# Reading a nanobody interface through its substitutions

The target was a Bacteroidota methylated-DNA--protein-cysteine methyltransferase, a DNA repair protein.

Target sequence: MAAPKKSSNRLQTIKPSGKSDSGFFEMVYEVARQIPKGRVTSYGAIANCLGTKLSARMVGWAMNGAHLVKPKVPAHRVVNRLGILSGKHHFTPAGEMERLLKKEGVKIKNDTVVDFKKLFWDPAVELGF

Starting nanobody sequence: QVQLVESGGSLVQPGGSLRLSCAASGRTSSLAFMGWFRQAPGKEREFVAAIIWSIGNINYADSAKGRFTLSRDNTKNTVYLQMNSLKPDDTAVYYCAADRDTDSEEPTEEDYYWGQGTQVTVSS

Residues are numbered sequentially along each chain, not by an antibody scheme. Structures and outcomes were computed rather than measured, so read every effect on binding as a prediction.

The site included a hydrophobic surface formed by target Phe24, Phe25, Leu54, Met58 and Trp61, which the binder covered with Phe33 from CDR1, Phe47 from the framework, and Ile52 and Ile55 from CDR2. The binder's CDR3 loop ran along the target helix bearing Arg57 and Trp61 and reached target Tyr43, Asn80 and Arg81. Each mutant was made from, and compared with, the parent sequence, meaning the best binder up to that point.

## The CDR3 tip and its neighbors

Glu105→Leu/Pro107→Tyr scored far below the parent sequence. Binder Glu105 had lain against target Tyr43, Ala56 and Asn80 and formed a salt bridge and a hydrogen bond with target Arg81, while binder Pro107 sat over target Gly60. Leucine cannot make those polar bonds, and tyrosine may have crowded the helix, but the mutant had no reliable pose to confirm either idea.

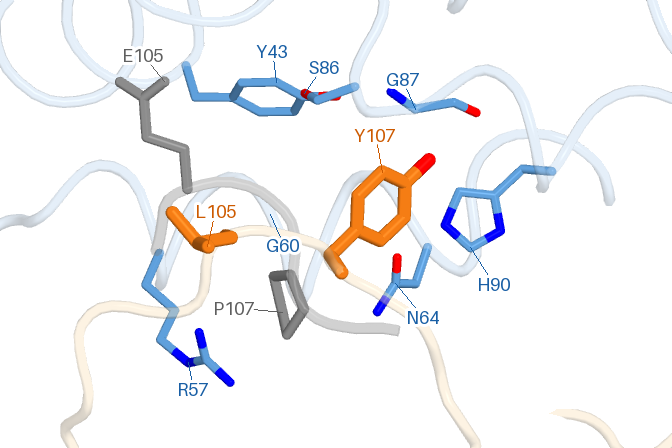
Glu105→Leu/Pro107→Tyr laid onto the parent pose, with old side chains in gray, new ones in orange, and target residues including Tyr43, Arg57 and Asn64 in blue. Each close-up shows one of several predicted models, with close polar atoms joined by dashes; the discussion ignores those that don't recur across predictions.

Thr102→Trp/Glu105→Tyr was predicted to destabilize the complex severely. Binder Thr102 had hydrogen-bonded to target Arg57, so both large rings replaced polar partners of target arginines. Where the rings would settle remained uncertain.

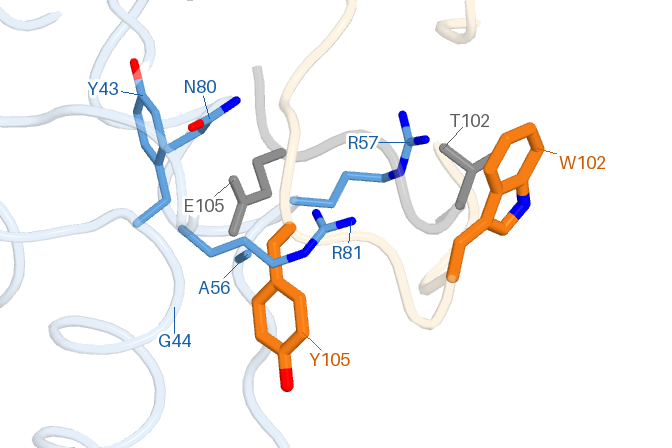
Thr102→Trp/Glu105→Tyr near target Tyr43, Arg57 and Arg81.

Ser54→Asp/Asn59→Pro/Glu105→Pro was computed to be highly unfavorable. Binder Ser54 had only grazed target Met58, but binder Asn59, also in CDR2, had hydrogen-bonded to the backbone of target Phe24 and Phe25. No dependable pose emerged, plausibly because prolines remove polar side chains and constrain loops.

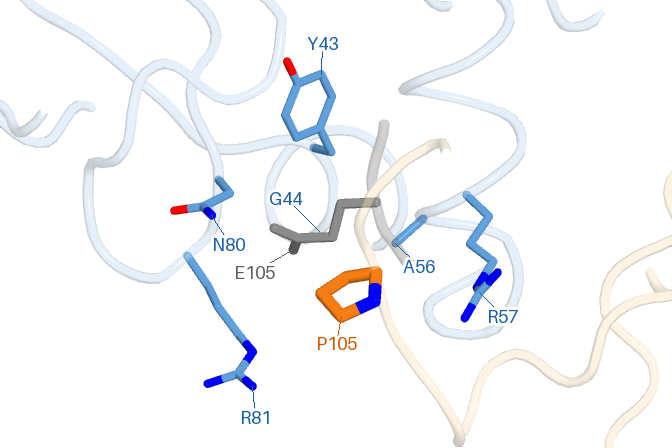
Glu105→Pro among target Tyr43, Ala56, Asn80 and Arg81.

Ala32→Ile/Pro107→Ser was inferior by the score. In CDR1, binder Ile32 reached target Arg57 and Met58, whereas alanine had just brushed target Trp61. Binder Ser107 kept the backbone hydrogen bond to target Asn64 but left target Gly60. The pose shifted and binder Asp99 lost its hold on target Trp61, which may have outweighed the new packing.

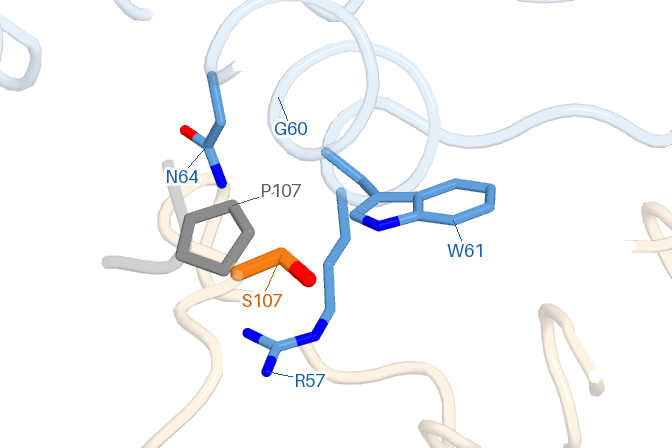
Pro107→Ser beside target Arg57, Gly60, Trp61 and Asn64.

## The flanks at target Phe25 and Tyr43

Asn59→Phe/Glu106→Asp/Glu109→Asp was predicted to be very damaging. Phenylalanine removed the amide that had bonded to the target backbone. Aspartate shortened binder residue 106, which had rested on target Tyr43 and Ser86, and binder residue 109, which had scarcely met target Asn64. The mutant could not be placed with confidence.

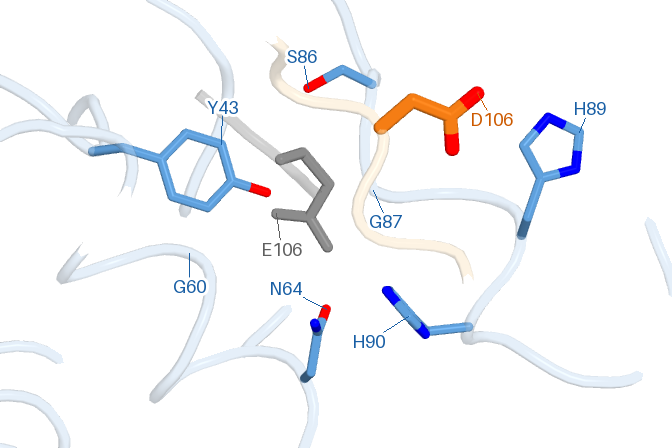
Glu106→Asp laid onto the parent pose near target Tyr43, Ser86 and His89.

Ser54→Thr/Arg100→His/Pro107→Leu scored about level with the parent sequence, which was retained. Binder Thr54 remained marginal, and binder His100 preserved the backbone hydrogen bond to target Arg57. Binder Leu107 still covered target Arg57 and Gly60, trading target Trp61 and Asn64 for Tyr43. Elsewhere, binder Glu46 met target Leu68 and binder Asn57 left target Phe24, so gains and losses may have cancelled.

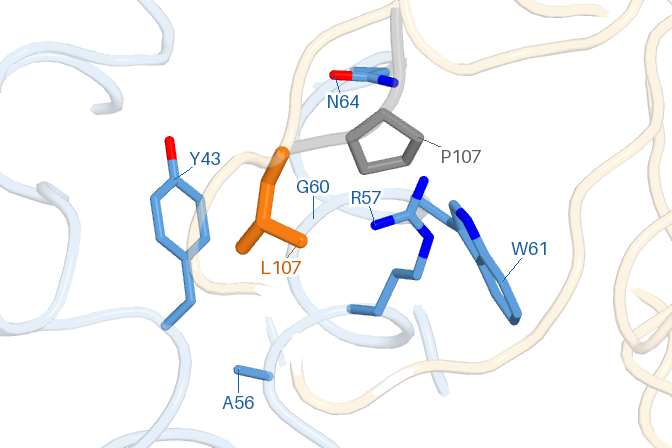
Pro107→Leu with target Tyr43, Arg57, Gly60 and Trp61.

Asn59→Trp/Glu106→Trp/Tyr112→Leu scored far below the parent sequence. Binder Trp106 made extensive contacts, including hydrogen bonds to target Gly60 and Asn64 and packing against target His90 and Phe91. However, the pose moved, binder Trp59 lacked the bonds to the target backbone, and binder Leu112 stayed on target Trp61 without tyrosine's bond to target Asn64. A richly connected residue did not guarantee a better interface.

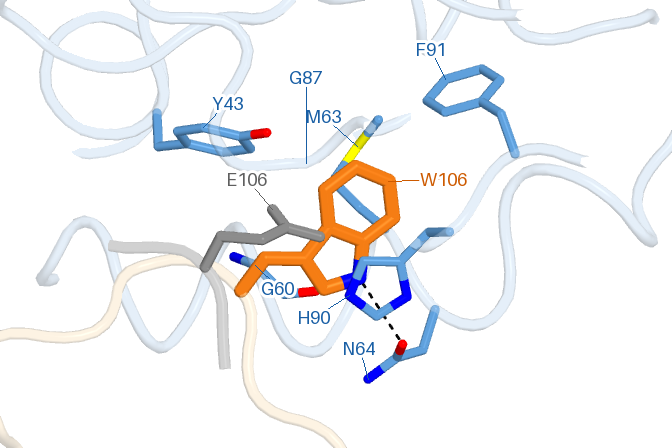
Glu106→Trp among target Tyr43, Asn64, His90 and Phe91.

Phe33→Ser/Ser104→Arg was computed to be strongly unfavorable. It removed a binder ring from target Trp61 and put a positive charge where binder Ser104 had hydrogen-bonded to target Arg57. Lost packing and charge repulsion were both plausible causes, though no trustworthy pose was available.

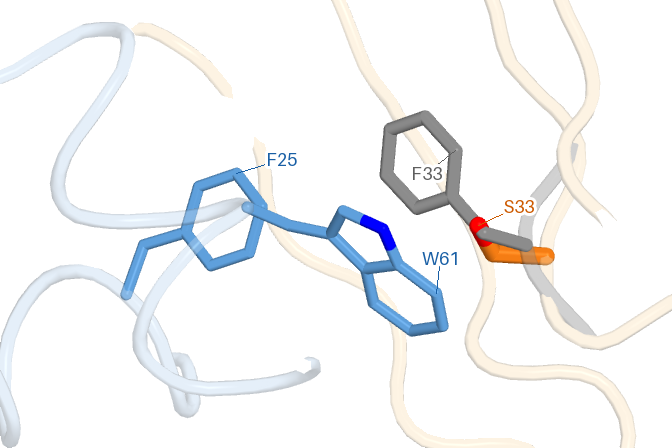
Phe33→Ser laid onto the parent pose beside target Phe25 and Trp61.

Asn59→Leu/Ser104→Trp was greatly inferior by the score. Leucine resembles asparagine in size, but its side chain cannot hydrogen-bond to the backbone of target Phe24 and Phe25. Tryptophan may also have been too bulky beside target Arg57. The new contacts were unresolved.

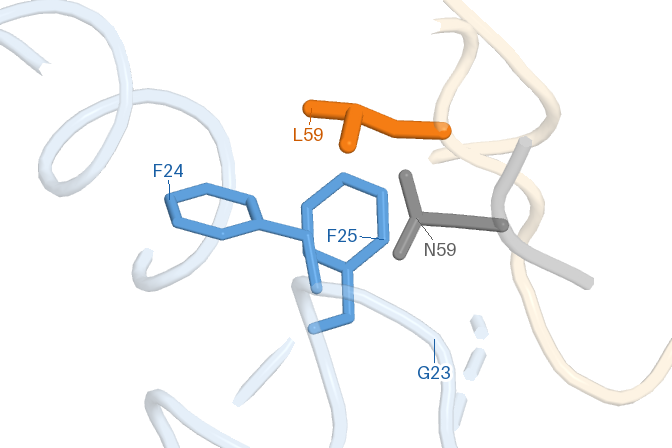
Asn59→Leu next to target Gly23, Phe24 and Phe25.

## Around target Arg57

Asp99→Gln/Pro107→Asp/Glu109→Ser was predicted to destabilize the complex greatly. Binder Asp99 had formed a salt bridge with target Arg57 and a hydrogen bond with target Trp61. Glutamine removed that charge, while aspartate put one where proline had packed against the helix. Either could explain the lack of a convincing pose.

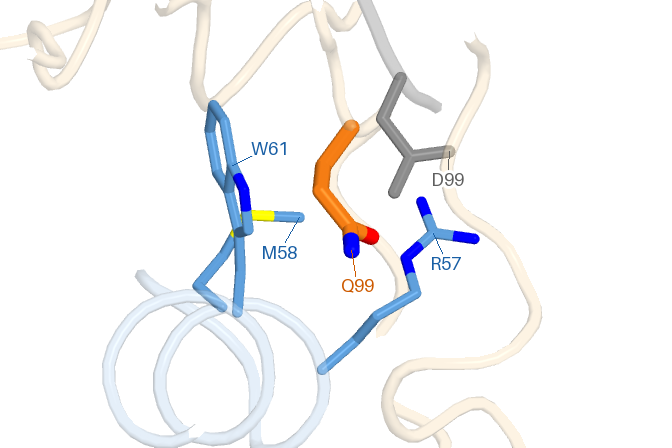
Asp99→Gln with target Arg57, Met58 and Trp61.

Thr102→Ser/Glu105→Asp/Pro107→Ile scored far below the parent sequence. Aspartate kept the charge at binder position 105 but may have fallen short of target Arg81, and isoleucine gave up proline's restraint on the loop. Without a reliable pose, neither effect could be separated from trimming binder Thr102 beside target Arg57.

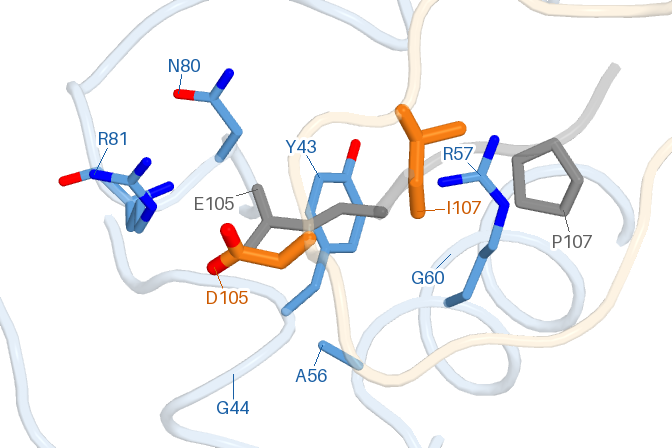
Glu105→Asp/Pro107→Ile near target Tyr43, Arg57, Gly60 and Arg81.

Thr102→Phe/Glu105→Arg was predicted to be severely damaging. The binder lost a hydroxyl beside target Arg57 and reversed the charge facing target Arg81. Repulsion was a reasonable suspicion, although the mutant's placement was uncertain.

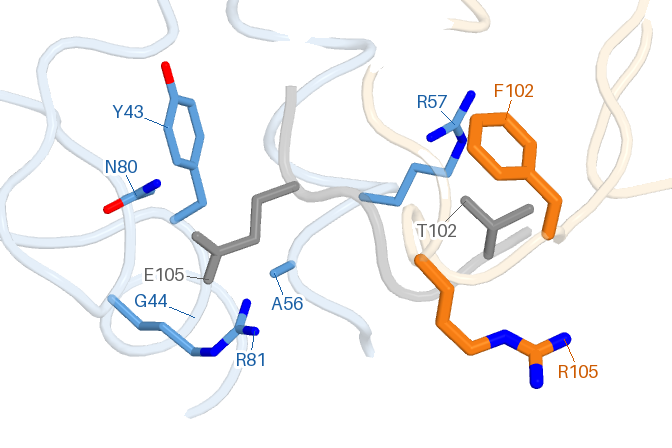
Thr102→Phe/Glu105→Arg laid onto the parent pose near target Tyr43, Arg57 and Arg81.

Ser104→Asp/Thr108→Asn scored above the parent sequence and replaced it. Binder Asp104 kept the backbone hydrogen bond to target Arg57 but not serine's side-chain bond. Binder Asn108 lightly touched that arginine, whereas threonine had had no steady contact. Extra negative charge near the arginine may have helped, but the contacts did not explain the gain, and this model even lacked the salt bridge from binder Glu105 to target Arg81.

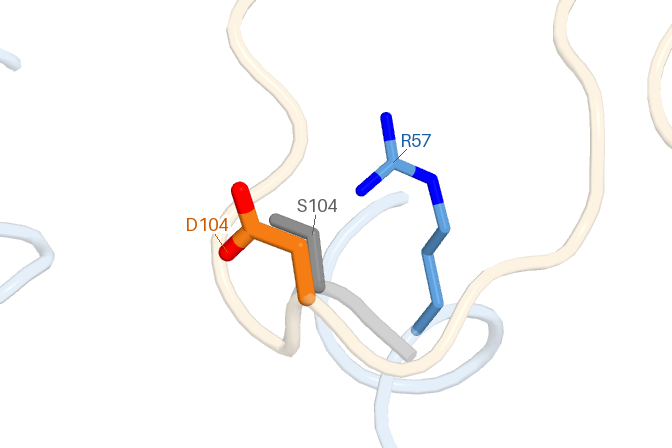
Ser104→Asp beside target Arg57.

Gly56→Ser/Arg100→Leu was computed to be favorable, and both substitutions were carried forward. Binder position 56 had no lasting target contact before or after, and binder Leu100 kept the backbone bond to target Arg57. Removing a positive charge near a basic surface was a possible explanation, since the contacts offered none.

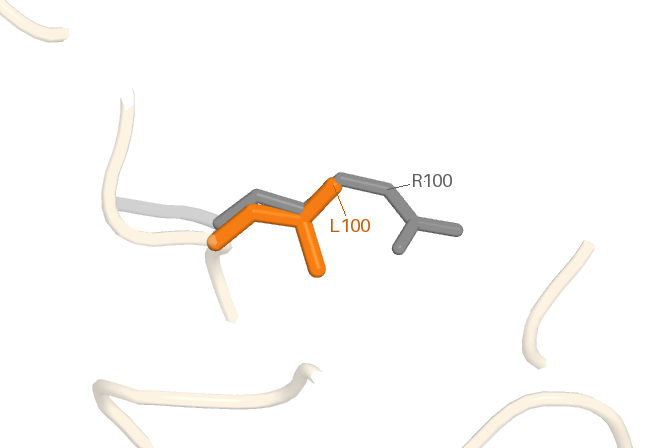
Arg100→Leu, with no target residue close enough to be drawn.

## CDR2, CDR3 and the framework edge

Asn57→Ser/Leu100→Glu/Glu106→Val was predicted to stabilize the complex and became the parent sequence. Binder Ser57 still hydrogen-bonded to the backbone of target Phe24, binder Glu100 kept its backbone bond to target Arg57, and binder Val106 covered target Tyr43 and Ser86 without needing a charge. Binder Tyr112 lost its bond to target Asn64, while Lys65 in the binder framework gained a salt bridge to target Glu26. No single substitution could be credited.

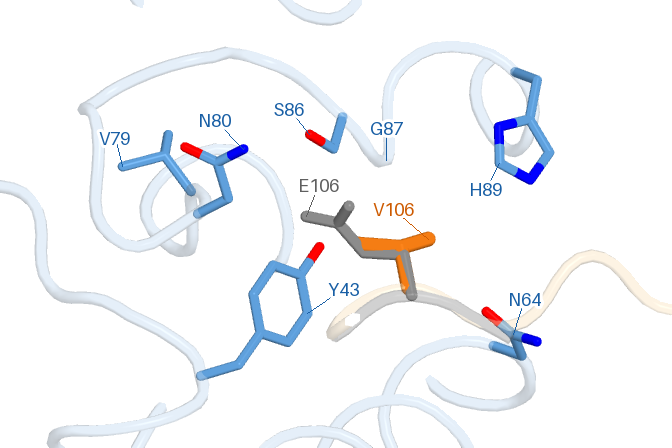
Glu106→Val with target Tyr43, Asn80 and Ser86.

Ile58→Val/Pro107→Val scored below the parent sequence. Binder residue 58 stayed peripheral, brushing target Phe25 instead of Gly23. Binder Val107 retained the helix packing but lost the backbone bond to target Asn64. The framework links from binder Asp62 to target Lys70 and from binder Lys65 to target Glu26 also disappeared, suggesting a cost beyond the substituted sites.

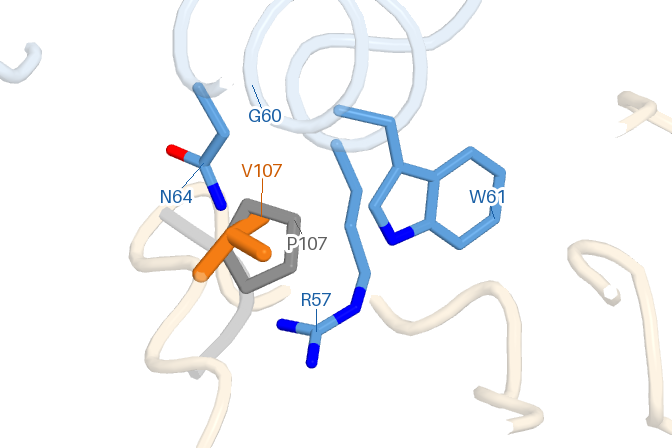
Pro107→Val against target Arg57, Gly60, Trp61 and Asn64.

Phe33→Tyr/Glu100→Leu was predicted to be tolerated, with no clear change, and was not adopted. Binder Tyr33 kept a ring on target Trp61, and binder Leu100 kept the backbone bond to target Arg57. Binder Ile52 took over from Phe47 against target Phe25. Binder Asn59 lost its bonds to the target backbone, so these appeared dispensable in this setting.

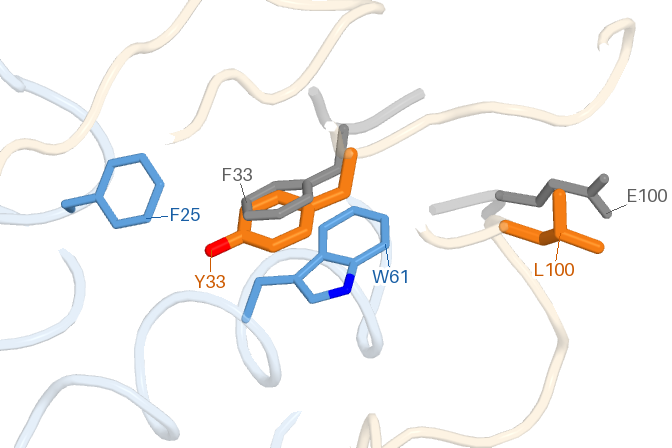
Phe33→Tyr/Glu100→Leu with target Phe25 and Trp61.

Ser54→Arg/Asp101→Gly was computed to be unfavorable. Binder Arg54 gained a hydrogen bond to the backbone of target Lys53, but binder Gly101 gave up the bond to target Ser55. Although binder Asp103 formed a salt bridge with target Arg57, the framework links to target Glu26 and Lys70 were lost. A more flexible CDR3 or a more positive binder may have contributed.

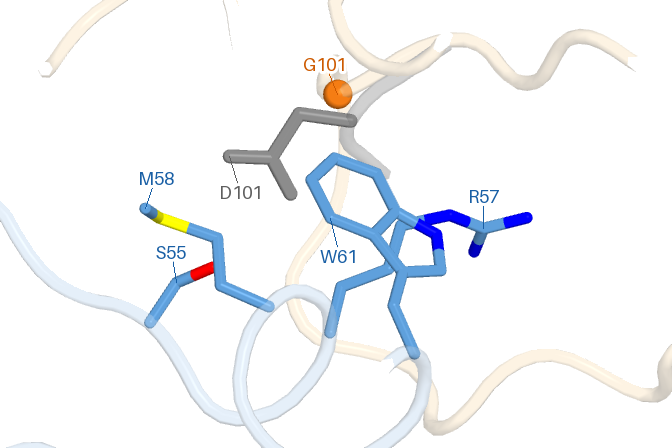
Asp101→Gly near target Ser55, Arg57 and Met58.

## The whole interface

The best design carried Gly56→Ser/Asn57→Ser/Arg100→Glu/Ser104→Asp/Glu106→Val/Thr108→Asn. It scored far above the starting nanobody, and its confidently predicted interface included the salt bridge from binder Glu105 to target Arg81.

Final nanobody sequence: QVQLVESGGSLVQPGGSLRLSCAASGRTSSLAFMGWFRQAPGKEREFVAAIIWSISSINYADSAKGRFTLSRDNTKNTVYLQMNSLKPDDTAVYYCAADEDTDDEVPNEEDYYWGQGTQVTVSS

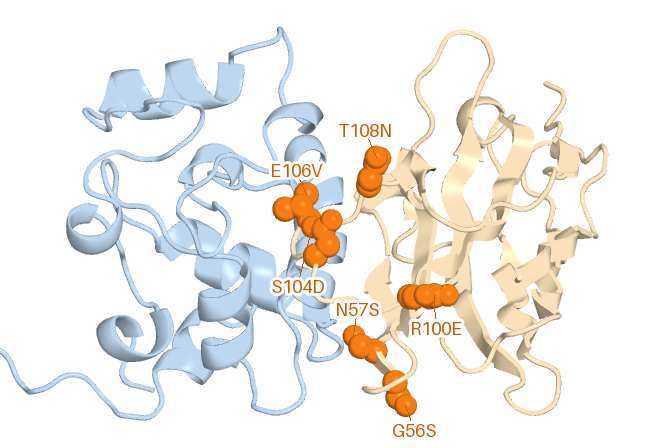
The final complex, with the target in pale blue, the binder in pale orange and side chains that differ from the start as orange spheres.

The predictions favored a binder that covered target Phe24, Phe25 and Trp61 with hydrophobic side chains: an aromatic ring at binder position 33, supported by Phe47, Ile52 and Ile55. They also favored an acidic, polar CDR3, with binder Asp99 and Thr102 at target Arg57, binder Asp101 at target Ser55, and binder Glu105 at target Arg81. Every mutant that replaced binder Asn59 or Glu105 scored far lower, although always with other substitutions present. Proline remained the safest choice at binder position 107, where only leucine appeared in a tolerated mutant.

The predicted gains came around these anchors, in combinations that included a small polar residue at binder position 57, leucine or glutamate instead of arginine at 100, aspartate at 104 and a compact valine at 106. The predictions argued against positive charge facing the target arginines, bulky aromatics along the CDR3 tip, and new contacts obtained at the cost of the established pose.